Target, a mobile element protein from Candidatus Enterovibrio escacola: MTNILNWPDYNVSQVHESEYDYQVYAELKCPPSFCIHCYTSDLVGFGKRTEILMDIPMHGKRVGIHLNRKRFKCQSCNKTFYELVSRKDEKRRMTKRLIEYIERES

Starting antibody Fv: VH: QVQLVETGGGLVQPGGSLRLSCEASEITFSDYPMTWVRQAPGKGLEWVSLINQLLQSDLSDSLKGRFTVSRDNSKNTMNLEMNSLRAGDTAVYYCARPSPGEELKIDVWGQGTTVTVSS VL: AIQLTQSPSSLSASVGDRVTITCQATHDNGLGANWYQQKPGKAPKLLIYDSSTLQTGVPSRFSGSGFGTTFTFTISSLQPEDIATYFCHQPYSPEQIFGPGTKVEIK

Here is the predicted structure of the unmutated complex.
Amino acid sequence: MTNILNWPDYNVSQVHESEYDYQVYAELKCPPSFCIHCYTSDLVGFGKRTEILMDIPMHGKRVGIHLNRKRFKCQSCNKTFYELVSRKDEKRRMTKRLIEYIERES
Amino acid sequence: QVQLVETGGGLVQPGGSLRLSCEASEITFSDYPMTWVRQAPGKGLEWVSLINQLLQSDLSDSLKGRFTVSRDNSKNTMNLEMNSLRAGDTAVYYCARPSPGEELKIDVWGQGTTVTVSS
Amino acid sequence: AIQLTQSPSSLSASVGDRVTITCQATHDNGLGANWYQQKPGKAPKLLIYDSSTLQTGVPSRFSGSGFGTTFTFTISSLQPEDIATYFCHQPYSPEQIFGPGTKVEIK
Repeated sequence: MTNILNWPDYNVSQVHESEYDYQVYAELKCPPSFCIHCYTSDLVGFGKRTEILMDIPMHGKRVGIHLNRKRFKCQSCNKTFYELVSRKDEKRRMTKRLIEYIERES
Repeated sequence: QVQLVETGGGLVQPGGSLRLSCEASEITFSDYPMTWVRQAPGKGLEWVSLINQLLQSDLSDSLKGRFTVSRDNSKNTMNLEMNSLRAGDTAVYYCARPSPGEELKIDVWGQGTTVTVSS
Repeated sequence: AIQLTQSPSSLSASVGDRVTITCQATHDNGLGANWYQQKPGKAPKLLIYDSSTLQTGVPSRFSGSGFGTTFTFTISSLQPEDIATYFCHQPYSPEQIFGPGTKVEIK
């Protein structure tokens, strides 16, 4: 699958093109190696969710990214967490590069 | 305001031992992992050890067998026992508190205590 | 284990110049990088975490970006008080991994 995102740390599983947008489906290549709460390596899978982010338009079309974020449970401290997404803004459903693009053009 | 204060540094001969202590000013000390990081004169930062909230710990491979880390949450302290000291252990030793969770940062550092290993 | 390198190892620039420092990791662990400032005789001070998030109280002239294995740190307009060594860091476990540092001086 062509990596339309140019995010080498993500696998793109699908790209759907319509008249008005691209819908990109992606997930992180490497699972976390440790618990972000207690720093142990005793993790198991614990579900997932899809998060939709907006990204920089491409060829005049809007780009929506459907991130499949895996959830993990630490068997030492029993807390859970989702994969971290460094590329997204914490509060907006936008990639960091979209926010930078908007600010530069304003 | 959280403060970390290291004590126990000093001058010691090769083969000697020292015990460093880090005291935290915050009552939530037990909620955090704690780490030791050292810096040799004119050099960069080198990780020494980490001890988590569950008292699970590890050390840099080169220091295993010579150094031991422990913590006493009732006293808000973390300790580093250093044995069989060598000239290469000369450094400023920092106590630091990682911020667990999504930030994964180290924003609380002590001022450091100096260990000098000299014959 | 991941190793971090930094480029350049030192630099000298004038007040007002843009300064850029690069950090390279040997493999991608899915995490961002943190950046610290250290002045002589002082403990490191966190400036940026998760590649681009500014720590509270840090001036906006400091910024960061990057993903995967390559991260950059920028001072948009160098000030005299910015003379320091700058370190990148990845919060691995149990090992906290630091770059070798970049010394920044004023001409």

All structures and binding effects were computed, and none was measured. Numbering is sequential along each chain. Antibody residues are marked VH or VL, and unmarked residues belong to the target.

In the starting model, VH met the target loop from F34 to Y39 and reached S76, C77 and L84. VH P33, L50, P98 and L104, together with VL S93, surrounded target Y39. VL also touched the target at P8, F34, S86, R87 and the helical residue K96.

## Mutant 1: VL CDR1

The substitutions were VL D28T and G30Y. The aspartate had sat near the like-charged target D9, and the glycine had no steady contact. In the model, this mutant looked like a better binder than the parent and replaced it.

VL Y30 lay against target D9, L28 and C30, VL L31 reached target L84, and VL T28 made no lasting contact. Added aromatic surface, relief of repulsion, or both could explain the gain.

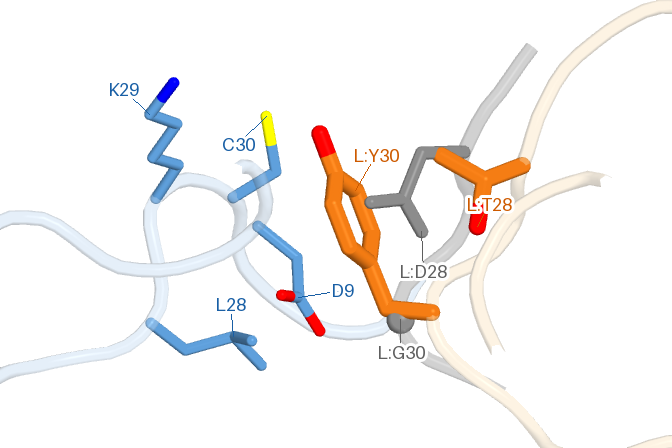
VL G30Y and D28T with target D9, L28, K29 and C30, showing old side chains in gray, new ones in orange and target residues in blue. Dashes in these pictures mark polar contacts in a single prediction; some don't hold up in repeat predictions, and the text doesn't count them.

## Mutant 2: VH CDR3 and three VL sites

VH L104F was combined with VL L31R, Y49I and Y92D. Both leucines had touched F34 and L84, the VH one also I36 and Y39. VL Y92 had grazed the target, and VL Y49 was free. We expected far weaker binding than the parent's.

VH F104 kept only target Y39, VL R31 kept only target F34, and the other two made no contact. Disrupting the leucines' hydrophobic patch was a likely cost.

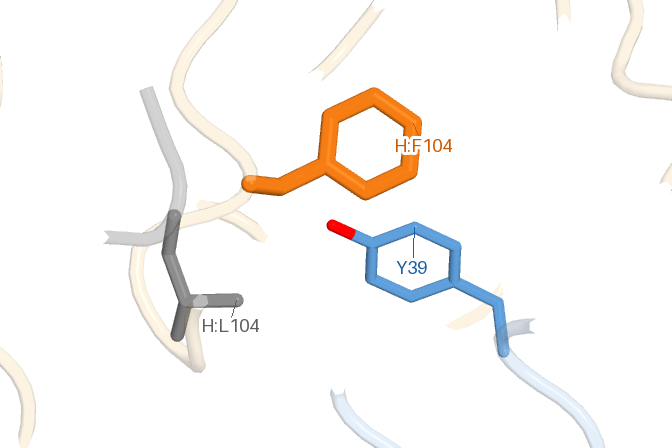
VH L104F at target Y39, with the parent overlaid on the new pose.

## Mutant 3: VH CDR2, VL CDR2 and CDR3

VH N52F came with VL T53Y, S93D and Q96E. The asparagine and serine had hydrogen-bonded to the backbones of C38 and Y39, respectively. The glutamine had brushed Y39, and the threonine was free. The predicted outcome was a large loss of binding.

No reliable pose emerged, so new contacts could not be read. Bulk and negative charge may have disturbed the two backbone bonds.

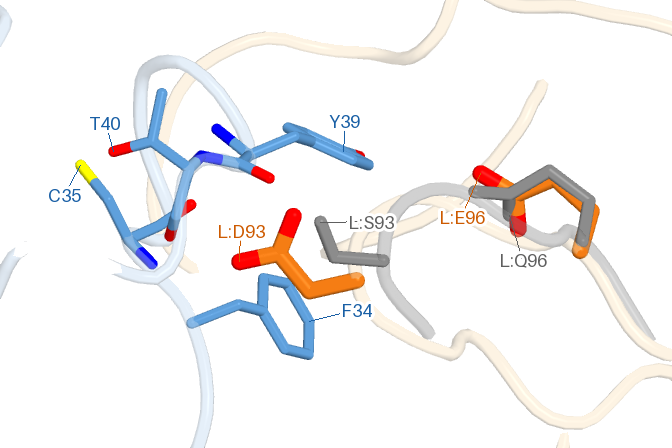
VL S93D and Q96E overlaid on the parent's pose, with target F34, C35, Y39 and T40.

## Mutant 4: three serines and a tyrosine

This mutant carried VH S99E and VL Y49L, S52A and S93L. VL S52 had bonded to target K96 and VL S93 to the target Y39 backbone. VH S99 had grazed that tyrosine, and VL Y49 was free. Once substituted, the binder was predicted to grip more loosely than the parent.

Both hydrogen bonds vanished, plausibly explaining the loss, although VL L93 still rested on target F34 and Y39. A new bond from the VH E99 backbone to target Y39 apparently did not compensate.

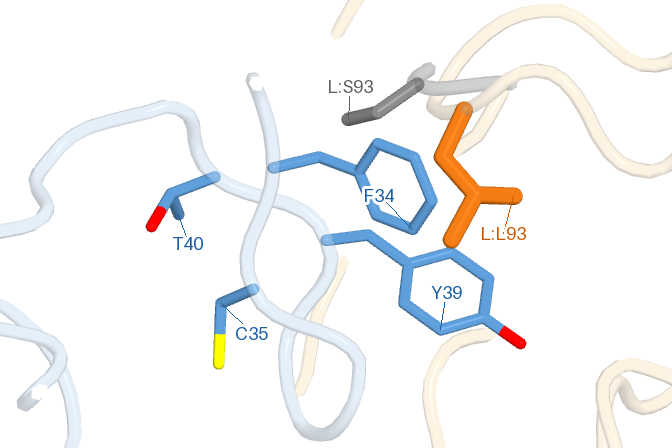
VL S93L with target F34, C35, Y39 and T40.

## Mutant 5: four CDRs

VH N52K and P100L were joined by VL Y30R and D50Y. The VH pair had contacted C38 and H37. The tyrosine had covered D9, L28 and C30, while the aspartate bonded to S86 and formed a salt bridge with K96. For this binder, the set was predicted to hinder binding severely.

The complex could not be placed with confidence. Removing the salt bridge while adding two positive charges was one possible cause.

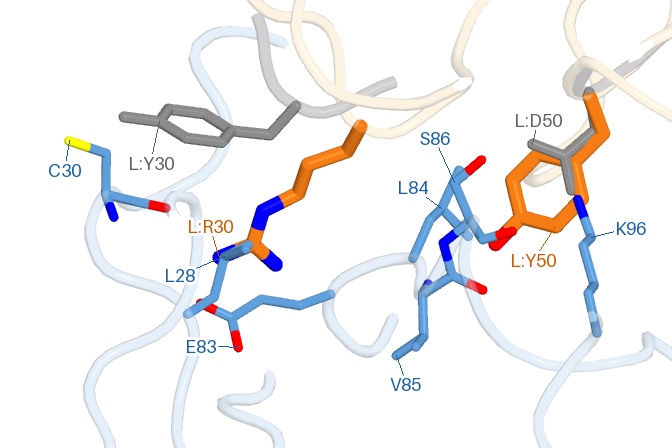
VL Y30R and D50Y overlaid on the parent's pose, with target L28, C30, E83 to S86 and K96.

## Mutant 6: VH CDR3 and VL CDR2

VH P100R replaced a proline resting on H37, and VL T53Y a threonine with no steady partner. The modelled mutant looked like neither a better nor a worse binder than the parent, which was kept.

VL Y53 met target E90 and K96 and bonded to the E90 backbone. VH R100 still touched target H37 but approached K79, so repulsion may have offset the tyrosine's contacts.

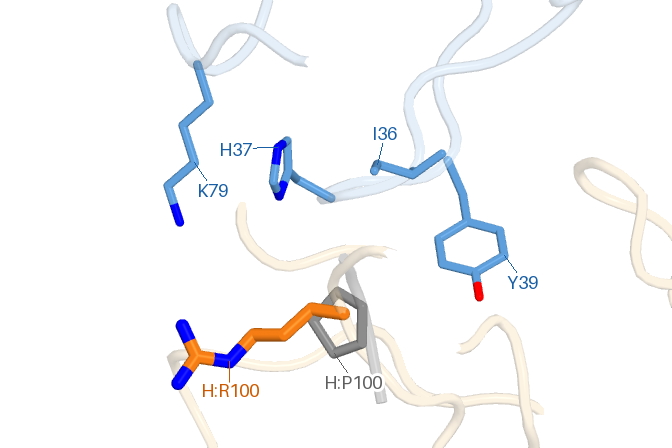
VH P100R with target I36, H37, Y39 and K79.

## Mutant 7: both CDR3 loops and VL CDR1

The substitutions were VH P98L and S99P with VL N29T and Y92E. VH P98 had leaned on target Y39. The serine had skimmed Y39, the tyrosine had skimmed S33, F34 and Y39, and the asparagine was free. We expected stronger binding than the parent's, and all four were carried forward.

VH L98 stayed on target Y39, while the other three touched little or nothing. VH N52 now packed against target C38 and VL T28 against target P8 and D9, though some other contacts faded. The loops may have settled more favorably, but no single substitution could be credited.

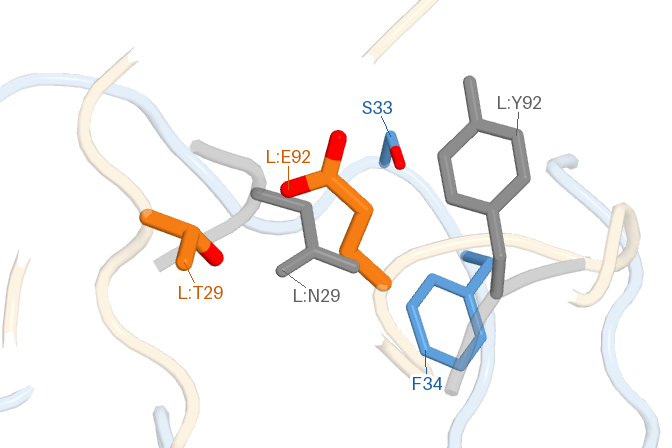
VL Y92E and N29T with target S33 and F34.

## Mutant 8: position 55 of each chain

VH L55K and VL Q55E changed residues without steady target contacts. The computed outcome was no real change in binding, and the parent stayed.

Neither new side chain engaged the target, which probably explained why the charges were tolerated.

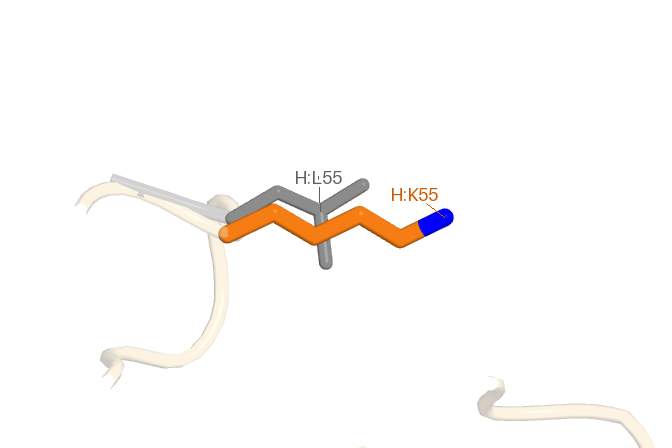
VH L55K, with no target residue near enough to draw.

## Mutant 9: all three VL CDRs

VL T29V, L31I, D50E and S93N were made together. The leucine had touched L84 and the aspartate had held S86 and K96, while the other two made only glancing contacts. With these in place, the predicted grip was far looser than the parent's.

VL I31 kept target L84, but VL E50 scarcely reached target K96, and VH G101 lost its backbone bond to target I36. Glutamate's extra methylene may have spoiled the polar network despite preserving the charge.

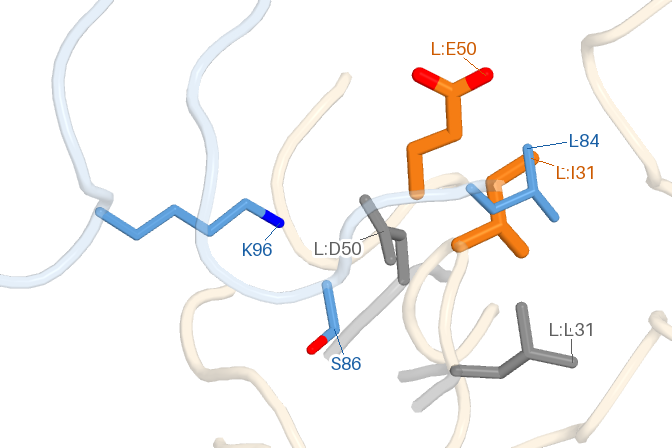
VL D50E and L31I with target L84, S86 and K96.

## Mutant 10: VH CDR2 and VL CDR3

VH Q53F and Q56E accompanied VL P91I and E92Y. The glutamines had bonded to the H37 backbone and to S76, respectively, and both VL residues had brushed F34. In the calculation, the combination greatly hindered binding.

The antibody took a different pose, with VH F53 on target R49 and Y82, and VL Y92 on target R92 and M94. Losing the glutamines' hydrogen bonds may have released the original site.

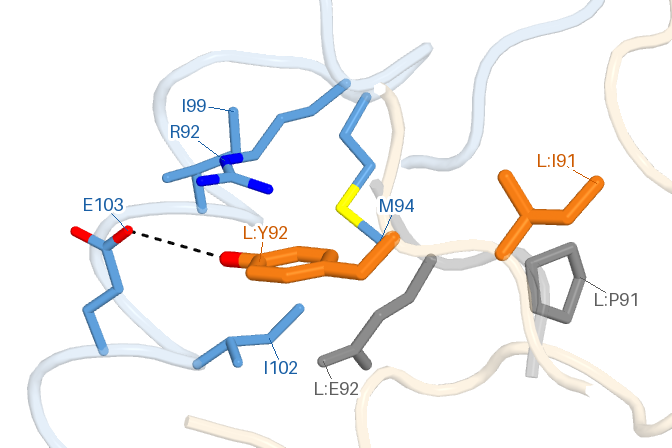
VL E92Y and P91I with target R92, M94, I99, I102 and E103, the parent overlaid on the new pose.

## Mutant 11: VH 54 and VL 93

VH L54R was paired with VL S93D. The leucine had covered S76 and C77, and the serine had lightly touched F34 and Y39. Computationally, this looked like a much worse binder than the parent.

There was no dependable pose. VL S93D also appeared in mutant 3, suggesting that a carboxylate suits this aromatic patch poorly, though it was never tested alone.

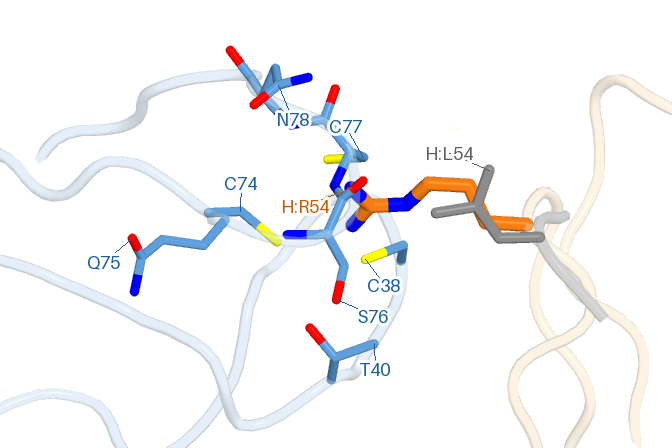
VH L54R overlaid on the parent's pose, with target C38, T40 and C74 to N78.

## Mutant 12: VL CDR2

VL S52T and T53Y replaced residues that had only grazed K96 and E90, respectively. We expected binding to be stronger than the parent's, and this mutant became the parent.

VL T52 hydrogen-bonded to target K96 and packed against it. VL Y53 bonded to the target E90 backbone and lay on E90 and K96. The pair probably enclosed the lysine better, engaging its long hydrocarbon stem. Because the tyrosine brought no net gain in mutant 6, its partner substitution seemed to matter.

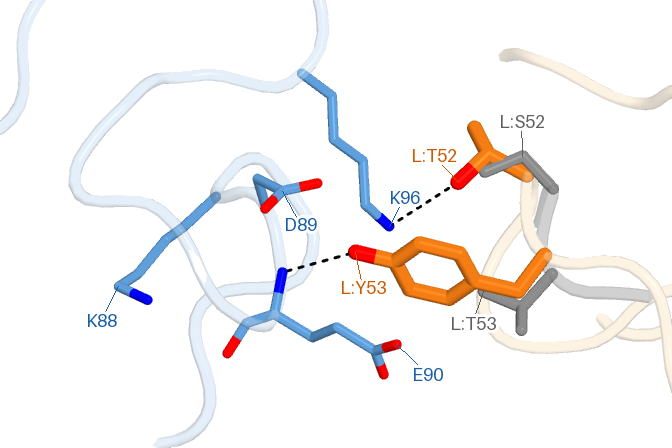
VL T53Y and S52T with target K88, D89, E90 and K96.

## Mutant 13: VH CDR1 and CDR2

VH P33Y and Q56N altered a proline lying against Y39 and a glutamine bonded to S76. The modelled outcome was a large loss of binding.

No trustworthy pose remained. Tyrosine may have crowded target Y39, or the shorter amide may have fallen short of S76.

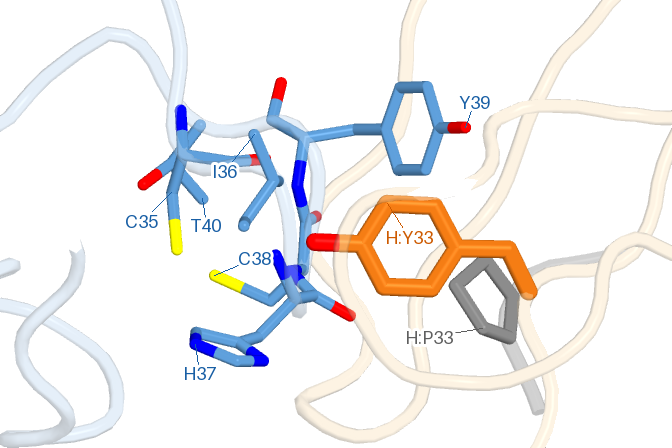
VH P33Y overlaid on the parent's pose, with target C35 to T40.

## Mutant 14: VH CDR2 and CDR3

VH L54Q and P100M replaced the leucine on S76 and C77 and the proline on H37. Once changed, the binder was predicted to grip about as tightly as the parent, which was retained.

VH Q54 only skimmed its neighbors, but VH M100 kept target H37, and VH P99 gained packing and a backbone bond with target Y39. Gains and losses seemed to balance.

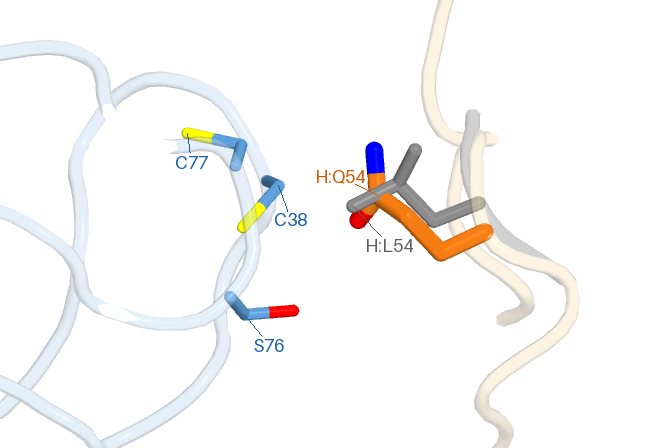
VH L54Q with target C38, S76 and C77.

## Mutant 15: positions 28 and 53 of each chain

VH T28S and Q53F were combined with the reversions VL T28D and Y53T. VH T28 had been free, and VH Q53 had held target H37 and C38. VL T28 had touched target P8 and D9, and VL Y53 target E90 and K96. We expected much weaker binding than the parent's.

The pose shifted, neither position 53 kept a steady contact, and VL D28 again faced target D9. Lost backbone bonds and renewed repulsion probably both contributed.

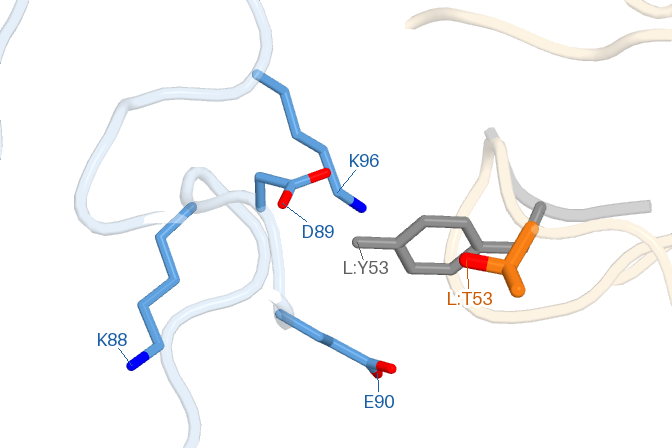
VL Y53T with target K88, D89, E90 and K96.

## Mutant 16: VH 104 and VL 53

VH L104I and VL Y53F changed the leucine on F34, I36 and L84 and the tyrosine on E90 and K96. The predicted result was a large loss of binding.

In a shifted pose, VH I104 no longer reached target L84, and VL F53 kept only target K96. The altered branching, the missing hydroxyl, or both likely mattered, conservative as these substitutions were.

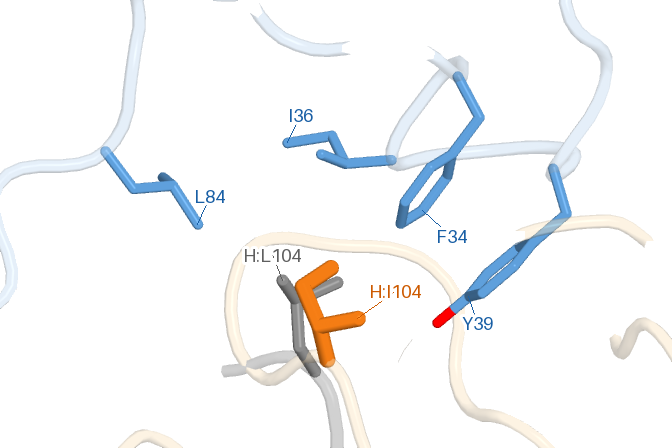
VH L104I with target F34, I36, Y39 and L84.

## Mutant 17: two VL tyrosines

VL Y49I and Y53N replaced a framework tyrosine that had brushed E90 and the CDR tyrosine bonded to its backbone. With both made, the binder was expected to hold the target more loosely than the parent did.

VL I49 made no contact, VL N53 just grazed target K96, and VL G32 lost its backbone bond to target S86. Asparagine was probably too short to stand in for tyrosine.

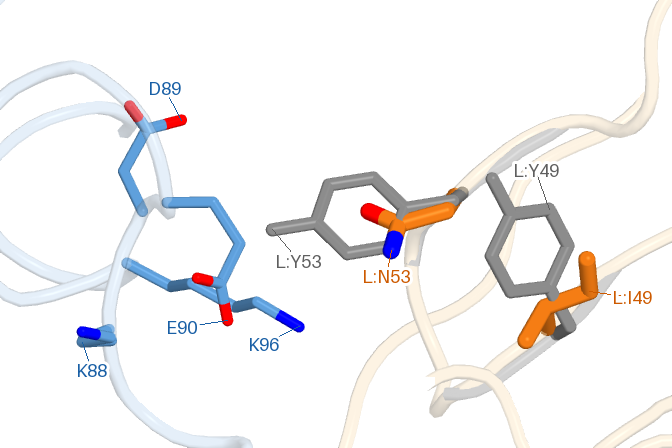
VL Y53N and Y49I with target K88, D89, E90 and K96.

## Mutant 18: two leucines

VH L54M and VL L31D replaced one leucine resting on S76 and C77 and another lightly touching L84 and S86. For this binder, the pair was predicted to hinder binding greatly.

Without a reliable pose, contacts offered no explanation. Since VH 54 had accepted glutamine in mutant 14, the charge beside hydrophobic target L84 was the likelier cause.

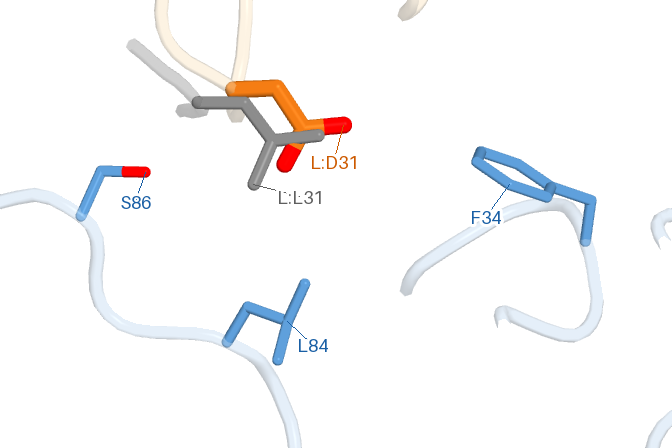
VL L31D overlaid on the parent's pose, with target F34, L84 and S86.

## Final design

Mutant 12 was the best overall and was predicted to bind far better than the start, with a confidently modelled interface. It carried VH P98L and S99P, and VL D28T, N29T, G30Y, S52T, T53Y and Y92E.

Final sequence: VH: QVQLVETGGGLVQPGGSLRLSCEASEITFSDYPMTWVRQAPGKGLEWVSLINQLLQSDLSDSLKGRFTVSRDNSKNTMNLEMNSLRAGDTAVYYCARLPPGEELKIDVWGQGTTVTVSS VL: AIQLTQSPSSLSASVGDRVTITCQATHTTYLGANWYQQKPGKAPKLLIYDSTYLQTGVPSRFSGSGFGTTFTFTISSLQPEDIATYFCHQPESPEQIFGPGTKVEIK

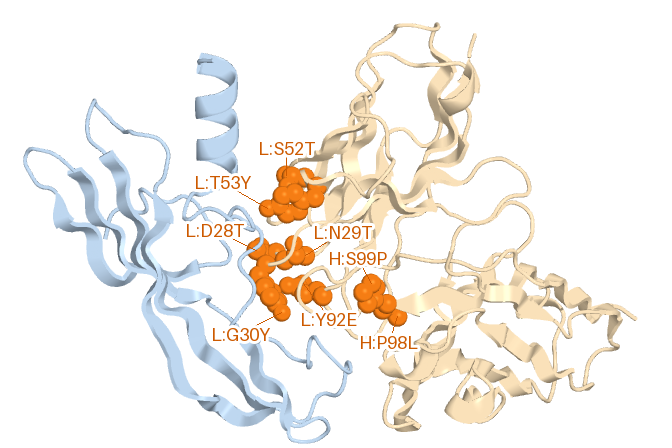
The final complex, with the target in pale blue, the binder in pale orange and side chains that differ from the start as orange spheres.

## What the predictions favored

Around target F34 to Y39, the predictions favored compact nonpolar side chains supported by bonds to the target backbone. VH P33, L50 and L98 enclosed target Y39, and VH L104 spanned target F34, I36 and L84. The amides of VH N52 and Q53 and the backbone of VH G101 supplied the bonds, while VH Q56 reached target S76.

Near target D9, they favored neutral VL T28 with aromatic VL Y30. Around target S86, E90 and K96, they favored a short acid at VL 50, a small hydroxyl side chain at VL 52 and tyrosine at VL 53. VH 54, VH 100 and position 55 of either chain allowed some variation.

They argued against aromatic bulk at VH 33, 52, 53 or 104, charge at VL 31, aspartate at VL 28 or 93, and even close analogues of VH L104, VL D50 or VL Y53. Every mutant combined substitutions, so each single-position preference remains an inference.